# Tuning a minibinder against arsenate reductase

The target was an arsenate reductase from Flavobacteriales, possibly a single domain of the full protein.

Target sequence: MILIYHDPNSIESIECLNILKKNKKKHKIVKYLENPPTENKLKKIVNKLDIRPYNLIKTEDSLWKEHYQEFVKNEGDFEDIEYIKVLTEFPQLIRTPIVVEGKKAVLCDPPEKVFSFINE

The site ran from E66 to F90 of the target, across helices and adjoining loops. It mixed aromatic side chains (H67, Y68, F71, F78 and F90) with many acidic ones, including E70, D77, E79, E82 and E89, and the basic K85.

Starting binder, 68 residues: MTAAEIVRKYAAPQPTQFEGILAVWRALEELASQISPEEIARLREEAIPVLKEYLKEVRRERKARKRQ

The two are predicted to dock like this:
Amino acid sequence: MILIYHDPNSIESIECLNILKKNKKKHKIVKYLENPPTENKLKKIVNKLDIRPYNLIKTEDSLWKEHYQEFVKNEGDFEDIEYIKVLTEFPQLIRTPIVVEGKKAVLCDPPEKVFSFINE
Amino acid sequence: MTAAEIVRKYAAPQPTQFEGILAVWRALEELASQISPEEIARLREEAIPVLKEYLKEVRRERKARKRQ
């Protein structure tokens, strides 16, 4: 089962979802803005993505710029768990779209990365 | 209330560095209903260097505690 962590206000997320639909790929939409992921869920997601939690943060978002940007010069300045907690507190900061199928996860920005789930 | 007083009161009790930062910003948001926008903007600006120094102290204390 393909899960898509979808932001309905993001052009990239909308395009990614449309690629799944156009290719008739069965999927479920995760409304993470309404139901924020837990710390454990986010730890699993970053492990599957094979990235550090810092790289899942929308650092261009005004909330990040106003609250955290001045205190973070490098991703190693804080422990990974602190970045995870920020994402649970402010799910709007989670980079999306994230597409997950079993043990595979891809951050589909640009949206064309979703084709790795379509076998093209 | 000074930026230093706000940081000491709201950040110091928190278990992590980012929770400390957030607690300060939440305290300033609550104060924003009581003082002018210009005063709250000044406090937010002044809080940044105070928080930076506070975080350096927290990191030094964590390293000291890990050493027996």

The binder met this site with its second and third helices and the loop leading into the second. Each trial made one swap in the reference, meaning the best design up to that point. All structures and changes in binding described here were computed, not measured.

1. On this prediction, I to V at position 21 made binding weaker. In the binder's second helix, I21 had rested against the target's Y68 and F71, and with valine the binder could not be placed reliably. Valine is only one carbon smaller, so the full reach of isoleucine probably mattered for meeting those rings. The starting design remained the reference.

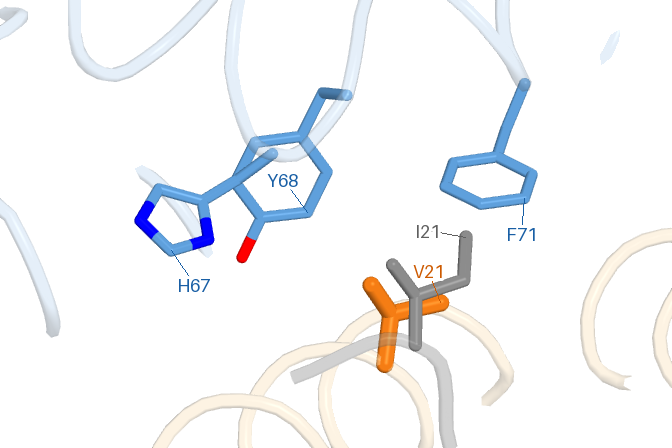
I to V at position 21 beside target H67, Y68 and F71, with the old side chain gray, the new one orange and target residues blue. Here and below, any dashes link polar atoms that lie close in one sampled model; the discussion ignores those that don't recur across predictions.

2. In this model, R to L at position 44 appeared to leave the binder far worse at binding the target. R44, in the third helix, had only grazed the target's E66 and H67, yet the variant had no dependable bound arrangement. A positive charge near this acidic site may have helped, though such faint contacts did not explain so large a loss. R44 stayed.

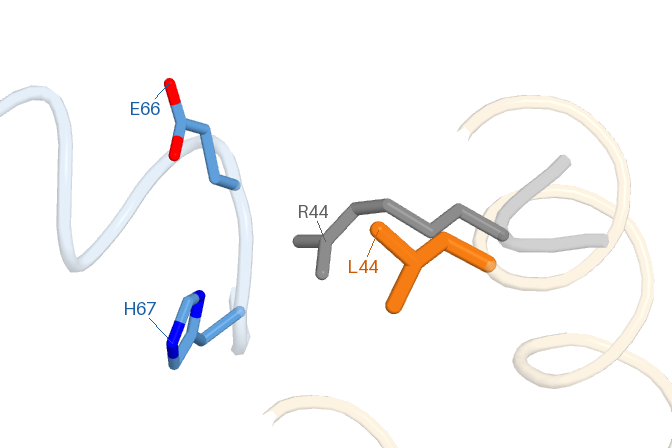
R to L at position 44 near target E66 and H67, with the variant laid onto the earlier design's pose.

3. With P to E at position 49, predicted recognition of the target improved over the reference. Neither residue made steady contact with the target, although the binder's F18 gained a contact with target W64. Proline lacks the backbone NH that a helix uses for hydrogen bonding, so replacing it may have steadied the third helix beside the interface residue I48. This variant became the reference.

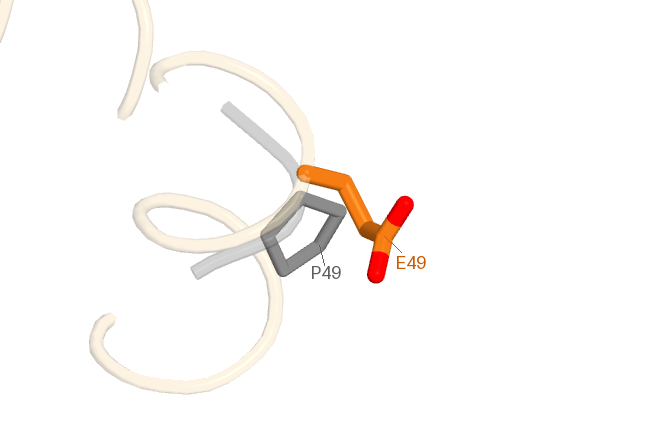
P to E at position 49, with no target residue close enough to be drawn.

4. Put simply, R to E at position 62 was predicted to make the binder stick less tightly. R62, late in the third helix, had formed a salt bridge with target E79, whereas glutamate merely brushed target K85. The binder shifted: its K52 gained a salt bridge to target D77, but its Q17 lost contacts with target F78 and E82. Reversing a charge that faced an acidic loop plausibly drove the move, and the swap was dropped.

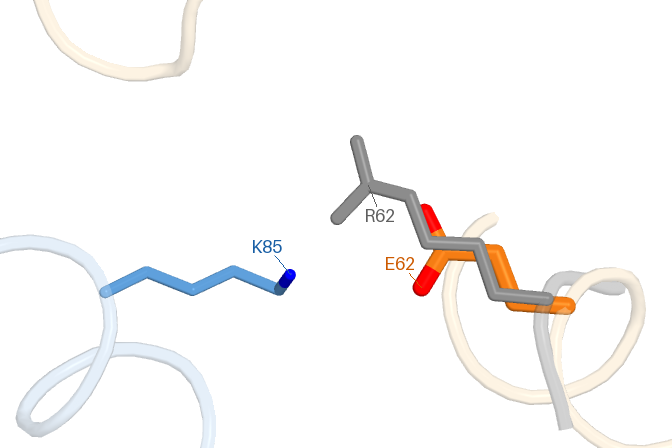
R to E at position 62 near target K85, with the old binder laid onto the new pose.

5. The swap of I to K at position 48 seemed to hurt modelled binding. Like isoleucine, lysine lay against the target's E70 and F71 from the third helix, and it added a salt bridge to E70. Elsewhere, binder F18 lost touch with target W64. The new charge pair apparently did not make up for losing a branched hydrophobic side chain beside the F71 ring. I48 was retained.

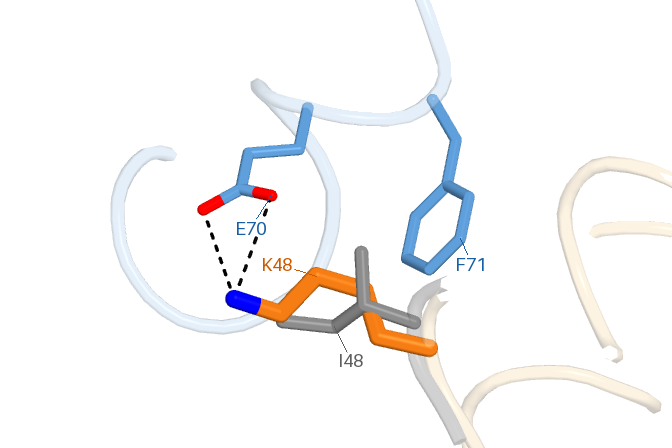
I to K at position 48 beside target E70 and F71.

6. Adding L to R at position 51 was expected to make binding much weaker. L51, in the third helix, had sat against target F71, and with arginine no trustworthy complex emerged. Binder residues I21, W25, I48 and L55 also gathered around that ring, so a long, charged side chain probably could not be accommodated in so hydrophobic a cluster. The reference was unchanged.

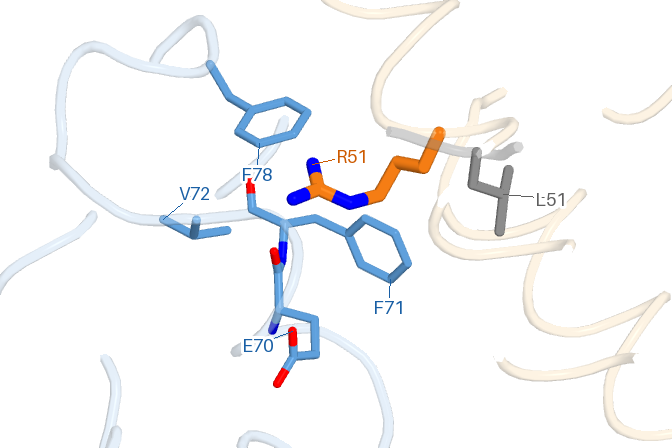
L to R at position 51 near target E70, F71, V72 and F78, with the variant laid onto the earlier design's pose.

7. On this prediction, K to D at position 52 weakened binding. K52, also in the third helix, had lain along target E70 and F71 and formed a salt bridge with E70. Aspartate gave up those contacts and paired with target K73 instead, while binder F18 again lost target W64. A short acidic side chain seemed a poor substitute for one that supplied both packing and a charge opposite to E70. K52 stayed.

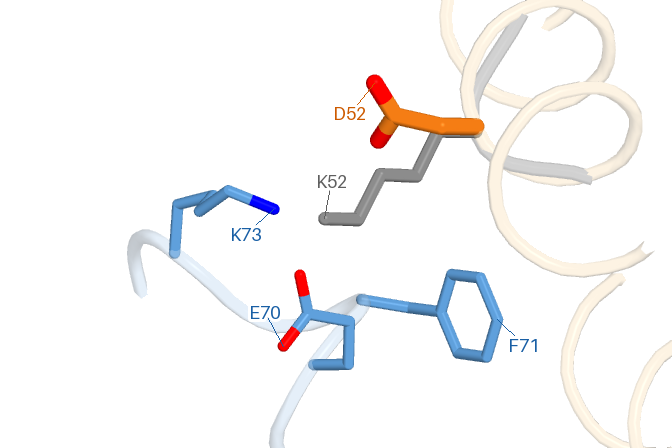
K to D at position 52 beside target E70, F71 and K73.

8. In this model, L to G at position 51 left the binder worse at binding the target. Glycine hardly reached target F71, which leucine had covered, and binder I48 lost its contact with that ring too. Removing the side chain probably left a gap and may have loosened the helix. The loss was smaller than with arginine, but this swap was also discarded.

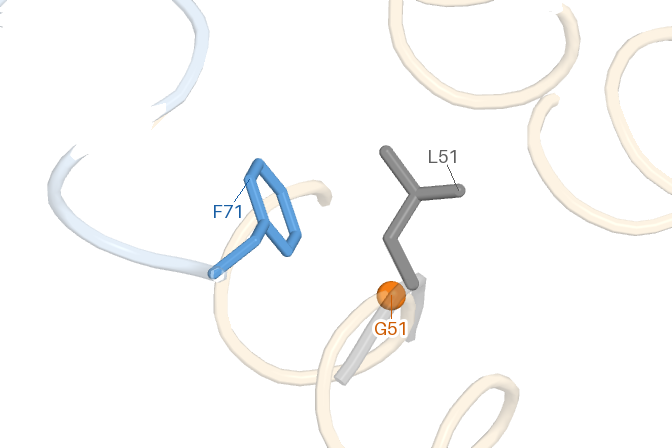
L to G at position 51 beside target F71.

9. With T to L at position 16, computed recognition of the target was far better than in the reference. In the loop before the second helix, both residues leaned on target E82 and K85, so a change of partners did not explain the gain. The larger, nonpolar leucine may have fitted better against the hydrocarbon stems of those charged side chains. The new reference carried both L16 and E49.

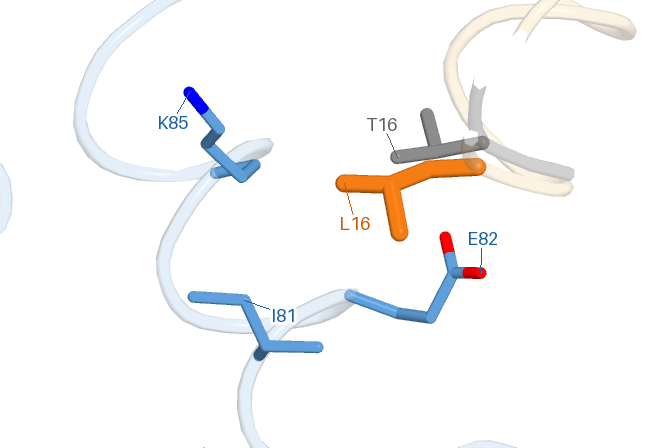
T to L at position 16 beside target I81, E82 and K85.

10. Put simply, K to Q at position 52 made the modelled binder stick less tightly. Glutamine still touched target F71 and formed a hydrogen bond to the backbone of target E70, but the salt bridge was gone. Since both a neutral and an acidic replacement had fallen short, lysine's positive charge probably contributed here. The reference kept K52.

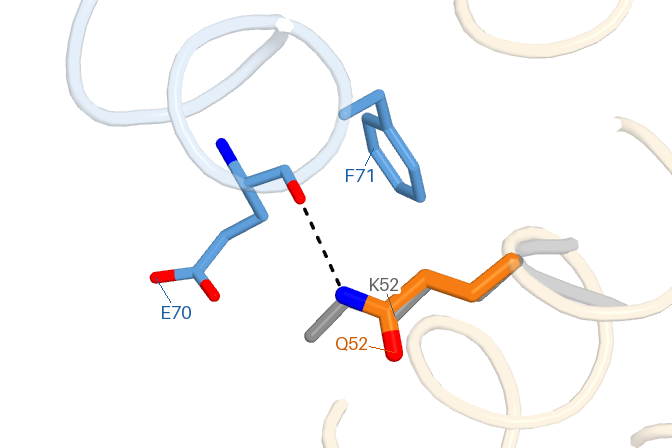
K to Q at position 52 beside target E70 and F71.

11. Tried again on the reference that now held L16, L to R at position 51 seemed to hurt predicted binding badly. Where leucine had nestled against target F71, arginine once more left the binder's placement uncertain. The gain in the loop apparently could not offset a disruption around F71, and L51 remained.

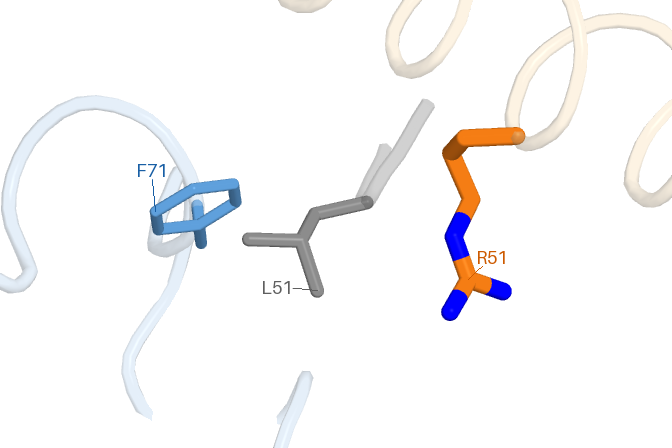
L to R at position 51 near target F71, with the variant laid onto the earlier design's pose.

12. Introducing L to K at position 16 was expected to make binding far weaker. Leucine had pressed against target E82 and K85, while lysine only skimmed E82 and formed no salt bridge with it. Repulsion from K85 and the loss of nonpolar packing were both plausible causes. Alongside the threonine result, this suggested a preference for a hydrophobic side chain, and L16 was kept.

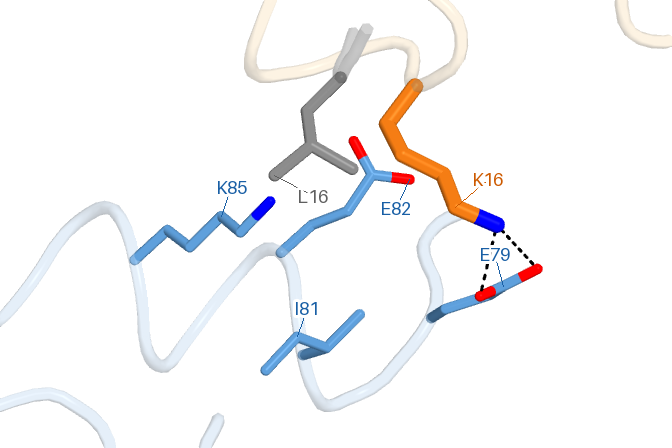
L to K at position 16 near target E79, I81, E82 and K85.

13. On this prediction, I to Y at position 48 made binding weaker. Tyrosine preserved the packing against target E70 and F71 and added a hydrogen bond to the E70 backbone, but binder K52 lost its salt bridge to E70. The bulky ring may have disturbed that neighbouring pair. As with lysine here, an extra polar contact brought no net benefit, and I48 stayed.

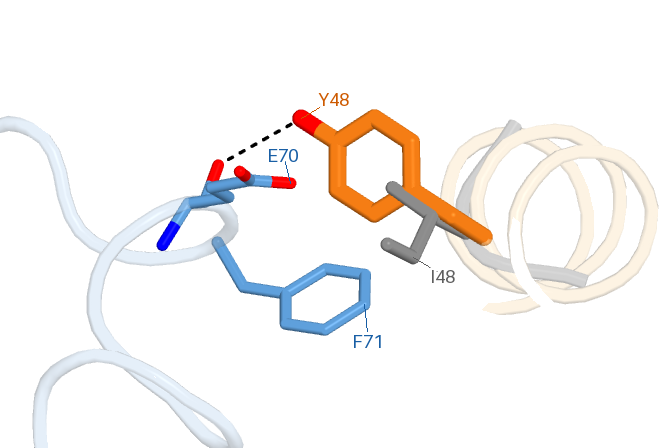
I to Y at position 48 beside target E70 and F71.

14. In this model, L to Y at position 22 appeared to leave the binder much worse at binding the target. L22, in the second helix, had tucked against target E89 and F90, and the tyrosine variant yielded no convincing complex. Its longer, rigid, hydroxyl-tipped side chain may not have fitted the space that leucine filled. The swap was dropped.

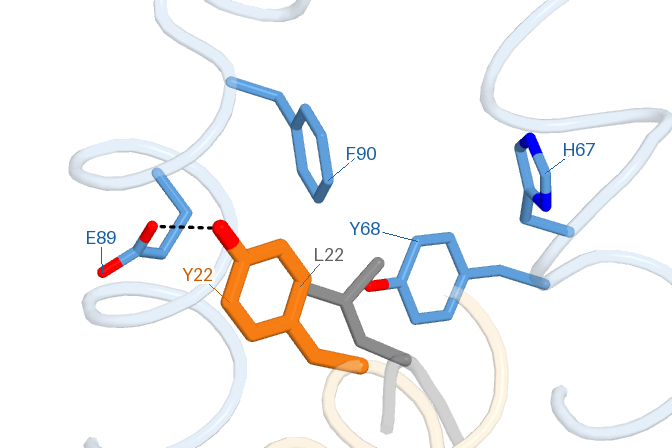
L to Y at position 22 near target H67, Y68, E89 and F90.

15. With R to E at position 59, predicted recognition of the target was about equal to that of the reference. R59, in the third helix, had made only glancing contact with target D77, and glutamate made no lasting contact. Unlike binder R62, it had no salt bridge to lose, which may explain why this charge reversal was tolerated. The reference kept R59.

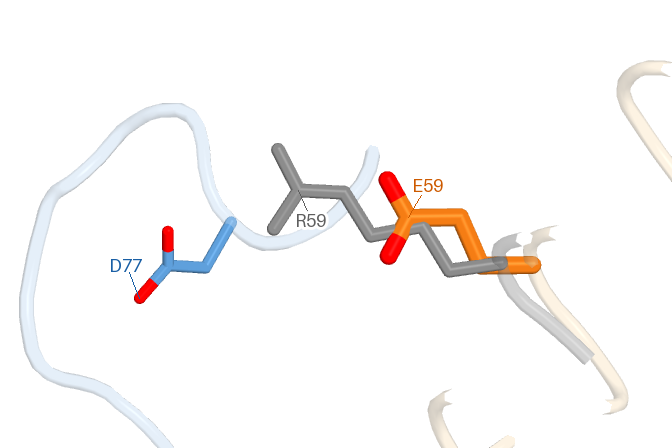
R to E at position 59 near target D77.

16. Put simply, K to S at position 66 was predicted to leave the binder sticking much as before. K66, near the end of the third helix, had just reached target E79, and serine had no steady partner. That contact at the edge of the interface seemed to contribute little. The swap was not carried forward.

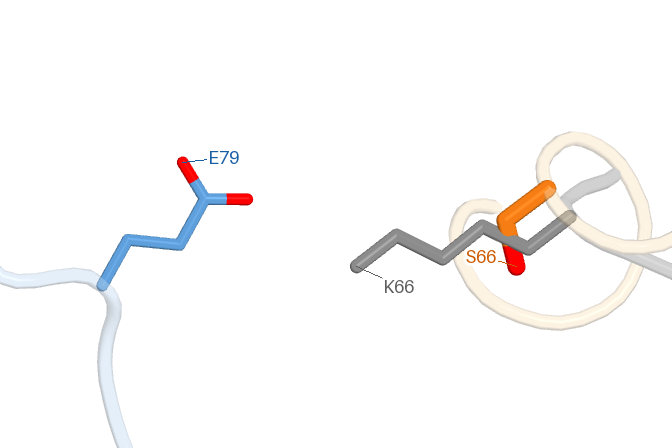
K to S at position 66 near target E79.

17. The swap of F to S at position 18 seemed to help predicted binding. Early in the second helix, F18 had contacted target Y68, V72, F78, E82, Y83 and V86. Serine kept only F78 and E82, preserving the backbone hydrogen bond to E82 and adding one from its side chain. That bond, or relief from crowding by the large ring, may have outweighed the lost packing. This variant became the reference.

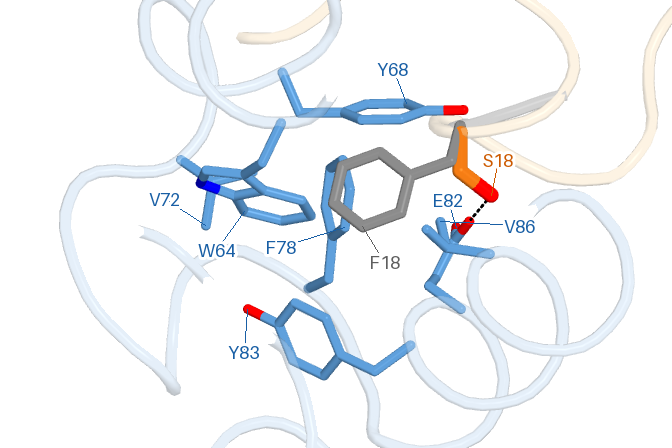
F to S at position 18 among target W64, Y68, V72, F78, E82, Y83 and V86.

The best design overall combined P to E at position 49, T to L at position 16 and F to S at position 18. It was predicted to bind far better than the start, and its interface was modelled with confidence.

Final sequence: MTAAEIVRKYAAPQPLQSEGILAVWRALEELASQISPEEIARLREEAIEVLKEYLKEVRRERKARKRQ

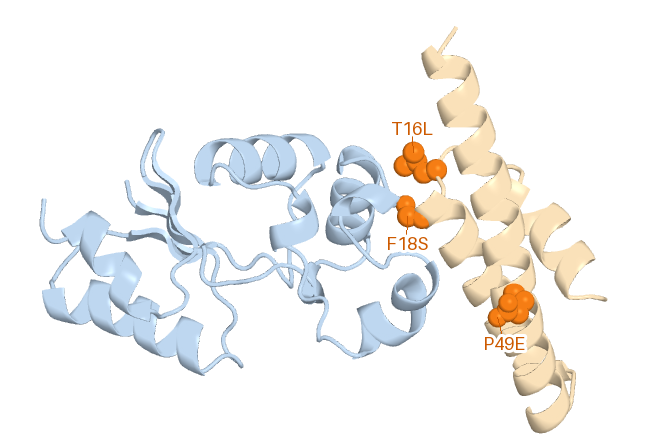
The whole final complex, with the target pale blue, the binder pale orange and the side chains that differ from the start as orange spheres.

Against this target, the predictions favored aliphatic side chains on the aromatic residues: binder I21, I48 and L51 around target F71, and binder L22 against target F90. Near target E82, they favored hydrophobic leucine at binder position 16 and small, hydrogen-bonding serine at 18. They also favored keeping positive charges at binder positions 44, 52 and 62, while 59 and 66 tolerated the swaps tried. Binder Q17, E19, W25, R26 and L55 contributed contacts to the final interface but were never varied.

The predictions argued against proline at binder position 49, charge at 16, 48 or 51, tyrosine at 22 or 48, and shorter side chains at 21 or 51. They did not favor a new salt bridge or hydrogen bond that came at the expense of the arrangement around target E70 and F71.